Side-chain choices for a minibinder against a Myroides polyketide cyclase family protein

A phenylalanine on a surface helix marks the centre of this site, with hydrophobic residues to one side and a run of lysines to the other. The target is a Myroides protein annotated as polyketide cyclase / dehydrase and lipid transport, and the binder is a three-helix design of 78 residues.

Target sequence: MKIETRITIQATKKQIWDVLMDFQEYPNWNPFISHIEGQAVIGMPLFIQLPTMSFKPIVFSNRKERYFSWKGKLLCKGIFDGHHCFTIKQINEGQCEFYHCEEFSGILVPFLKKKLQTETLAGFIAMNKALKEQVEKVHL

Starting binder: NSNASPAERRRAARELFRRIEEAYPELLAYTIAELEDLIRDYRRTARDARRRGNEDGEVLARTVLEGTQAELRRQRAQ

Folding the sequences together gives this model.
């Protein structure tokens, strides 16, 4: 099961990346991830606080100004697993597409499907809008 | 988690099951047809887990199955 969202941001890849990777500022702008801490280094754990839960995923990929992802699992692999991805694609000099996606797998996915398609999807959309606003505000 | 003691694994499993039971109200958003599909799917998942010797997976699938069956019965009685 996959959630895929995107938003156009009037900024450069660097401007988006600098906000996305500034974990200390997340409480000030991000309505979905209220707290994130750790090192954005492949194989290192993060701590992530969402509205109804917290979890400790492992950084899976970090390609500066292009792609950042982590992988999380509940208890053990195959129960409820997620690959959370951010992608930045430069469209032109002042405009990017920001993709915010997650792939879910495991035994609990069918049971949680409606929650993922409603509350989780809305959280992604809210984060995307807040990121756009934060980046474009700083860009002024 | 290969480094967890047997007691730690049992506690983690009980916490997971409690979280699943707390999420049973999410089943209110499902139609009767969707609940019937979930029941079919989790019966198959439980059988497949049993055939592979995945005891935790079997118990998990049956826990979800029980909550789903209870919600289906509740909706059919309305």
């Amino acid at each position: 099961m996959k959630i895929e969202t995107r938003i156009t941001i009037q900024a450069t890849k660097k401007q988006i990346w600098d906000v996305l990777m500034d974990f200390q500022e997340y409480p000030n702008w991000n309505p979905f991830i209220s707290h994130i801490e750790g090192q954005a280094v492949i194989g290192m754990p993060l701590f992530i606080q969402l509205p109804t839960m917290s979890f400790k995923p492992i950084v899976f990929s970090n390609r500066k100004e292009r792609y950042f992802s982590w992988k999380g699992k509940l208890l053990c692999k195959g129960i409820f697993d997620g690959h959370h991805c951010f992608t930045i694609k430069q469209i032109n000099e002042g405009q990017c597409e920001f993709y915010h996606c997650e792939e879910f797998s495991g035994i609990l996915v069918p049971f949680l499907k409606k929650k993922l398609q409603t509350e989780t999807l809305a959280g992604f959309i809210a984060m995307n809008k807040a990121l756009k606003e934060q980046v474009e505000k700083v860009h002024l | 988690n290969s480094n967890a003691s047997p007691a730690e694994r049992r506690r983690a499993a009980r916490e997971l099951f409690r979280r699943i039971e707390e999420a049973y109200p999410e089943l209110l958003a499902y139609t009767i047809a969707e609940l019937e599909d979930l029941i079919r799917d989790y019966r198959r998942t439980a059988r497949d887990a049993r055939r592979r010797g995945n005891e935790d997976g079997e118990v998990l699938a049956r826990t979800v199955l029980e909550g789903t069956q209870a919600e289906l019965r509740r909706q059919r009685a309305q």

The phenylalanine is target F111, and binder residues I20, A23, Y24, L27, Y42 and V64 initially surround it. Every structure and every change in binding described here comes from computation, not from measurement. Each round makes substitutions in the template, meaning the best binder so far.

1. What does A12F/L60Y do, given that A12 in helix 1 grazes target L75 and L60 in helix 3 rests against target I79, I107 and L108? Prediction: Binding is greatly reduced, and the template stays. No reliable pose emerges. Two added aromatic rings may crowd this hydrophobic patch, though their effects cannot be separated.

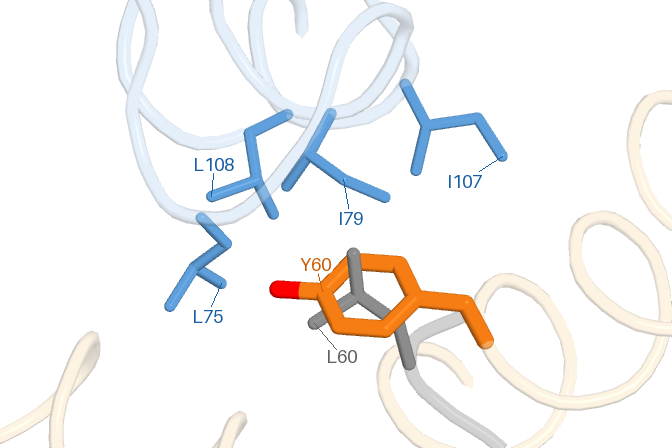
L60Y is shown near target L75, I79, I107 and L108, with the old side chain gray, the new one orange and target residues blue. Here and below, any dashes link polar atoms that lie close in one sampled model; the discussion ignores those that don't recur across predictions.

2. How does L60V/V64M fare, shortening that same leucine while lengthening the helix 3 valine that touches target F111? Prediction: The pair greatly reduces modelled binding and is set aside. The binder's placement becomes uncertain. Methionine may be too long for the space beside F111, or the branched valine may suit position 60 poorly.

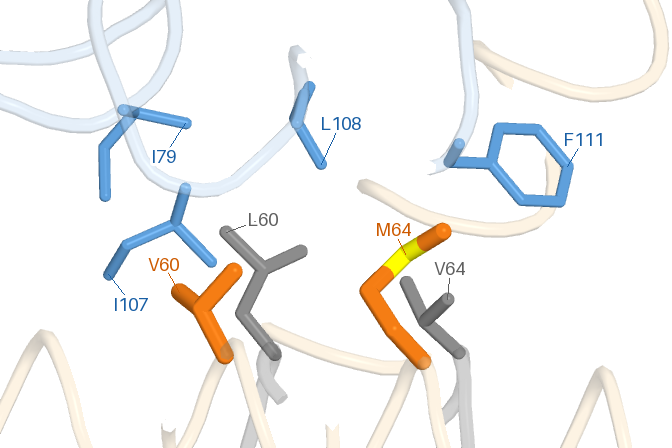
L60V/V64M is shown with target I79, I107, L108 and F111.

3. What follows from Y30L, at a loop tyrosine that lies against target K114 and hydrogen bonds to the backbone of target P110, F111 and K114? Prediction: Binding is reduced, so Y30 remains. There is no dependable pose to inspect, but a leucine side chain cannot form hydrogen bonds, which is the likely cost.

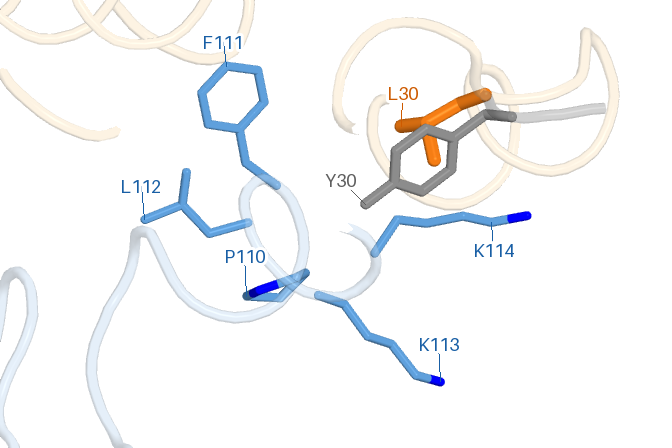
Y30L is overlaid on the template's pose beside target P110 through K114.

4. What about R19M/Y24R in helix 1, where R19 brushes target M53 and Y24 leans on target F111? Prediction: Expected binding is sharply reduced, and neither substitution is kept. The complex has no clear arrangement. Putting a charge in place of an aromatic ring beside F111 is a plausible cause, although R19M may contribute.

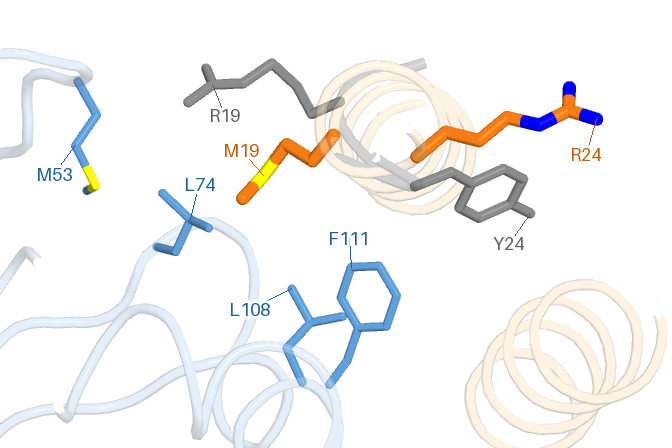
R19M/Y24R appears with target M53, L74, L108 and F111.

5. What comes of A23R/D56L, when A23 in helix 1 contacts target F111 and D56 in helix 3 has no steady partner on the target? Prediction: Binding is improved, and both substitutions enter the template. L56 reaches target I79, while R23 only skims target T52. Binder Y24 leaves F111 to hydrogen bond with T52 and touch target K115, and binder F17 meets F111 instead. Binder L16 and I20 lose target I79 and L108, respectively. The new hydrophobic contact at position 56 may explain the gain, but neither substitution is tested alone.

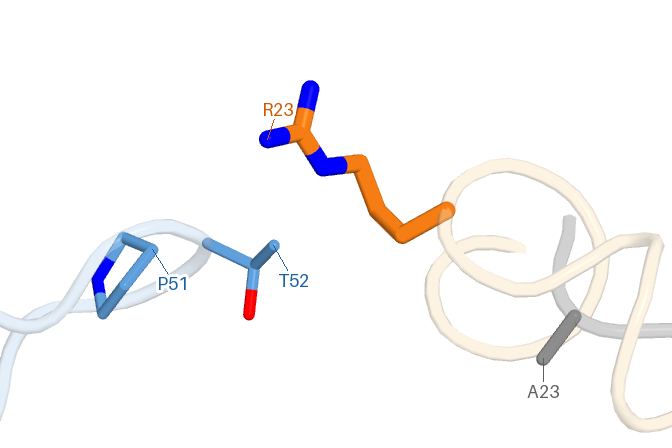
A23R is shown near target P51 and T52, with the old binder laid onto the new pose.

6. How does the template respond to F17W/A61I, which enlarges both F17 in helix 1, now against target F111, and A61 in helix 3, at the fringe of target I107? Prediction: Computed binding is greatly reduced, and the pair is dropped. No trustworthy pose results. Either larger side chain could crowd the interface or disturb the packing between the binder's helices.

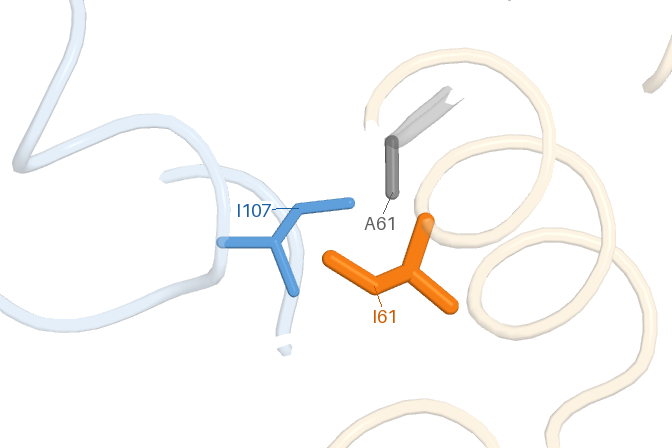
A61I is shown beside target I107.

7. What is the effect of Y24L, now that this helix 1 tyrosine hydrogen bonds to target T52 and sits against both T52 and target K115? Prediction: Binding is strongly reduced, so the template keeps Y24. L24 contacts target F111, as does binder R23, while binder F17, L28 and Y30 lose their packing against it. R23 also comes close to the like charge of K115. The lost hydrogen bond and this repulsion probably outweigh the new hydrophobic contact.

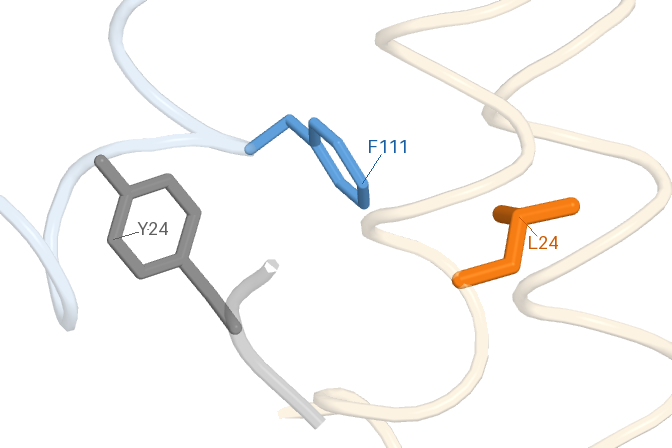
Y24L is shown at target F111, with the old binder laid onto the new pose.

8. Where does R23A/D41L lead, with R23 in helix 1 only just reaching target T52 and D41 in helix 2 making no lasting target contact? Prediction: Modelled binding is improved, and the template now carries D41L/D56L, with alanine back at position 23. L41 settles against target P110, and A23 against target F111. Binder Y24 returns to F111 as F17 leaves it, and binder L16 and I20 regain target I79 and L108. Alanine probably lets helix 1 sit close, while leucine suits the nonpolar proline ring, but the share of each is unknown.

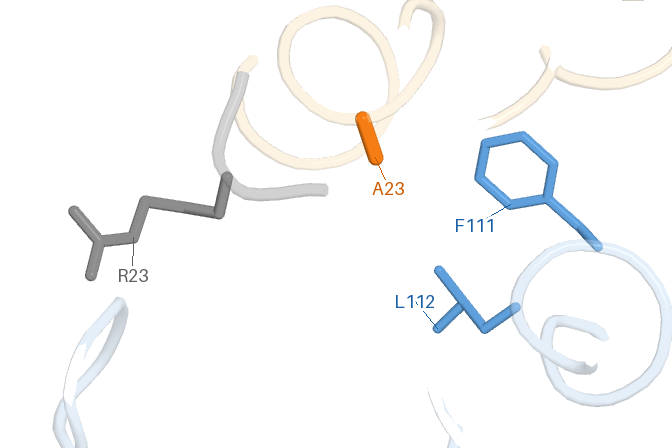
R23A is shown with target F111 and L112, with the old binder laid onto the new pose.

9. What happens with Y30V/Y42M? Loop residue Y30 now hydrogen bonds to the backbone of target P110, F111, K113 and K114. Y42 in helix 2 bonds to the backbone of target I107 and F111, and lies against both and P110. Prediction: Binding is heavily reduced, and both tyrosines stay. The binder cannot be placed with confidence. Neither replacement has a hydroxyl, so lost backbone hydrogen bonds are a likely reason.

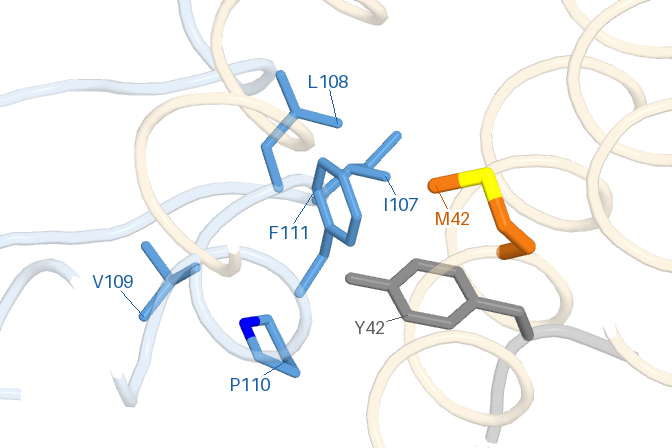
Y42M is overlaid on the template's pose beside target I107 through F111.

10. What does L60A do on its own, trimming a helix 3 leucine that currently rests on target I79? Prediction: Binding is improved, and A60 joins the template. It makes only glancing contact with target I79, I107 and L108. Binder L56 gains target C76, while binder L16 loses target L74. The contacts do not clearly explain the gain, though a small, helix-favoring residue may let helix 3 settle more comfortably than leucine, valine or tyrosine does.

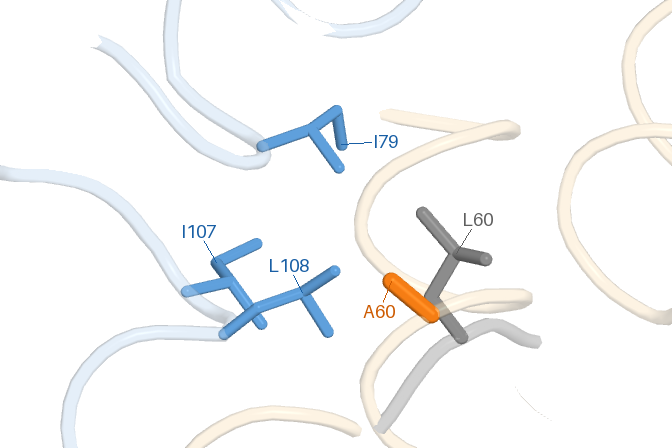
L60A is shown with target I79, I107 and L108.

11. How does Y30W/L56N turn out, replacing the loop tyrosine bonded to the target backbone and the helix 3 leucine beside target C76? Prediction: Expected binding is greatly reduced, leaving the template as it is. W30 touches target F111 and K115 but makes none of the tyrosine's hydrogen bonds, and N56 has no steady target contact. Binder L16 also loses target I79, and binder I20 loses F111. Ring packing seems a poor replacement for those bonds, though the polar N56 may share the blame.

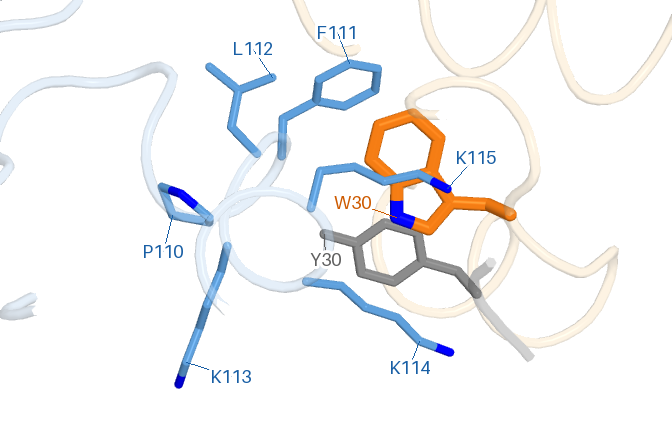
Y30W appears alongside target P110 through K115.

12. What results from I20K, at a helix 1 isoleucine nestled against target L108 and F111? Prediction: This substitution sharply reduces computed binding and is not kept. No convincing pose is found. Lysine would probably have to shed water to enter this hydrophobic spot, with no opposite charge to compensate.

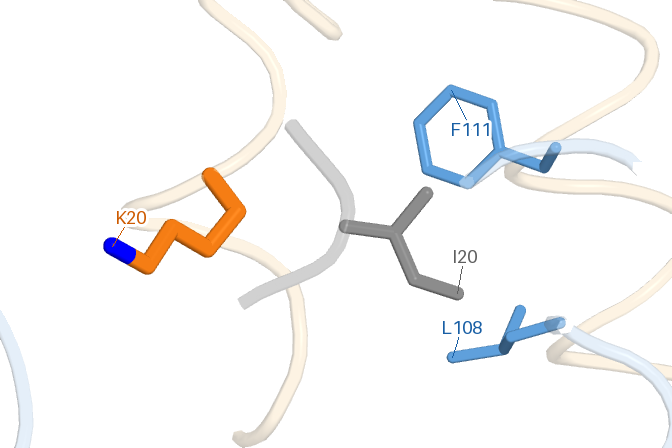
I20K is overlaid on the template's pose near target L108 and F111.

13. And L16R, one turn earlier in helix 1, where leucine meets target L75 and I79? Prediction: Binding is greatly reduced, so L16 stays. The pose is unresolved, but those nonpolar target side chains offer nothing to arginine's charged tip, which likely explains the loss.

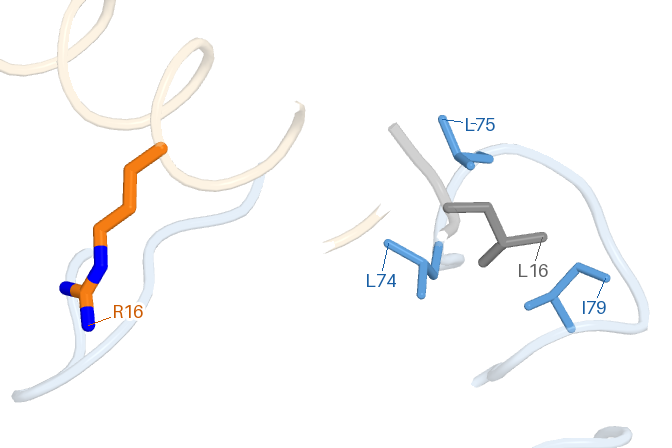
L16R is overlaid on the template's pose near target L74, L75 and I79.

14. What does Y42E change, given that this helix 2 tyrosine covers target I107, P110 and F111 and hydrogen bonds to the backbone there? Prediction: Modelled binding is strongly reduced, and Y42 is retained. E42 keeps only the contact with I107, and the binder shifts. New contacts form, including binder L41 with I107 and binder T45 with target G78, but binder E26 loses its salt bridge to target K115 and binder L16 leaves target I79. Tyrosine's ring and hydroxyl together appear to hold the binder in register.

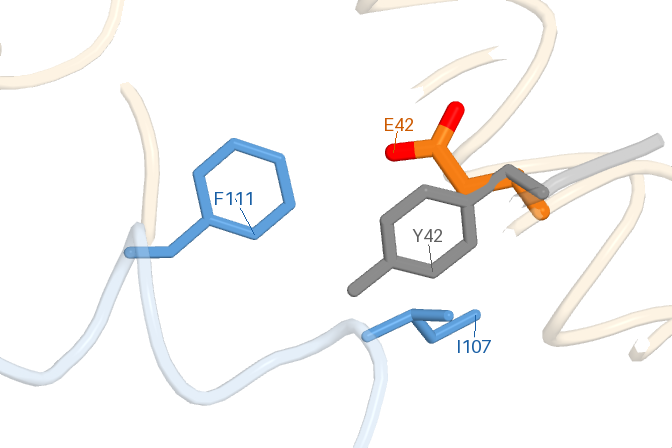
Y42E is shown with target I107 and F111, with the old binder laid onto the new pose.

15. How does L27G/Y30L fare, changing a helix 1 leucine on target F111 along with the loop tyrosine that bonds to the target backbone? Prediction: Binding is greatly reduced, and the template stands. No reliable complex is obtained. Y30L alone costs less in round 3, which suggests that glycine adds harm by removing packing or loosening the helix, although the templates differ.

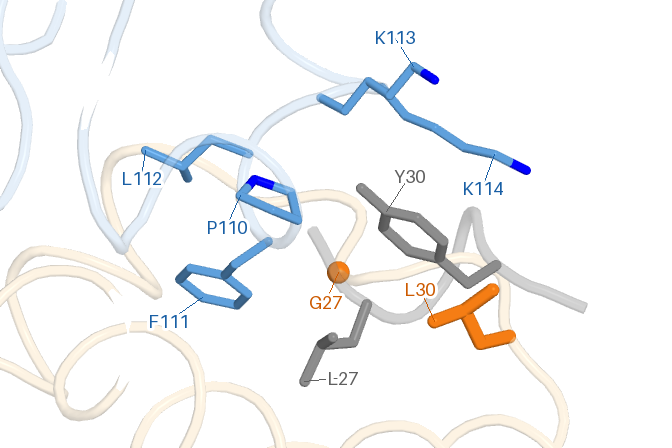
L27G/Y30L is overlaid on the template's pose beside target P110 through K114.

16. What about A23G/E34D, shortening both A23 in helix 1, against target F111, and E34 in helix 2, which forms a salt bridge with target K114? Prediction: Computed binding is sharply reduced, and neither change is carried forward. The binder's position is uncertain. Glycine may weaken the helix and its contact with F111, or aspartate may fall short of K114.

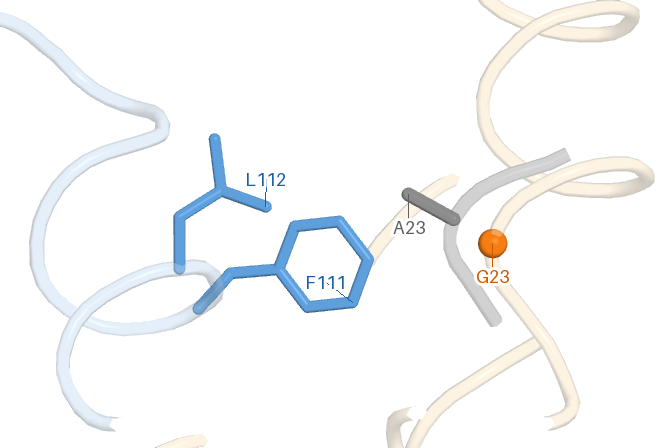
A23G is overlaid on the template's pose near target F111 and L112.

The best design in the series is the template from round 10, which carries D41L/D56L/L60A. Its predicted binding is greatly improved over the start, and its interface is modelled with confidence.

Final binder: NSNASPAERRRAARELFRRIEEAYPELLAYTIAELEDLIRLYRRTARDARRRGNELGEVAARTVLEGTQAELRRQRAQ

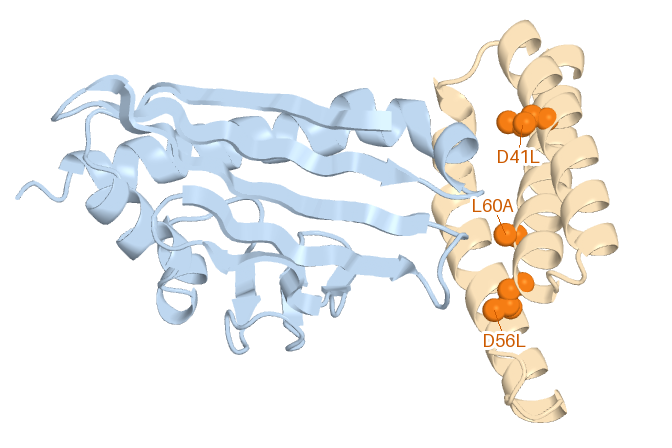
The whole final complex is shown with the target pale blue, the binder pale orange and the side chains that differ from the start as orange spheres.

What does this target want from a binder? The predictions favor an uncharged, largely hydrophobic cradle for target F111, built from binder I20, A23, Y24, L27, Y42 and V64, with binder L16 covering target L75 and I79. They favor tyrosine at binder positions 30 and 42, where it hydrogen bonds to the target backbone. Single substitutions support the choices at positions 16, 20, 24, 30 and 42, while the evidence for 23, 27 and 64 comes from pairs.

Around this core, the favored design has leucines at binder positions 41 and 56, reaching target P110 and C76, though each arrives alongside another substitution. Alanine is preferred to leucine at position 60. Binder glutamates E26 and E34 pair with target K115 and K114, respectively. The predictions argue against charges at binder positions 16, 20 and 42, and against giving up the interface tyrosines. Less certainly, they also disfavor glycine in helix 1 and extra bulk at positions 12, 17, 61 and 64.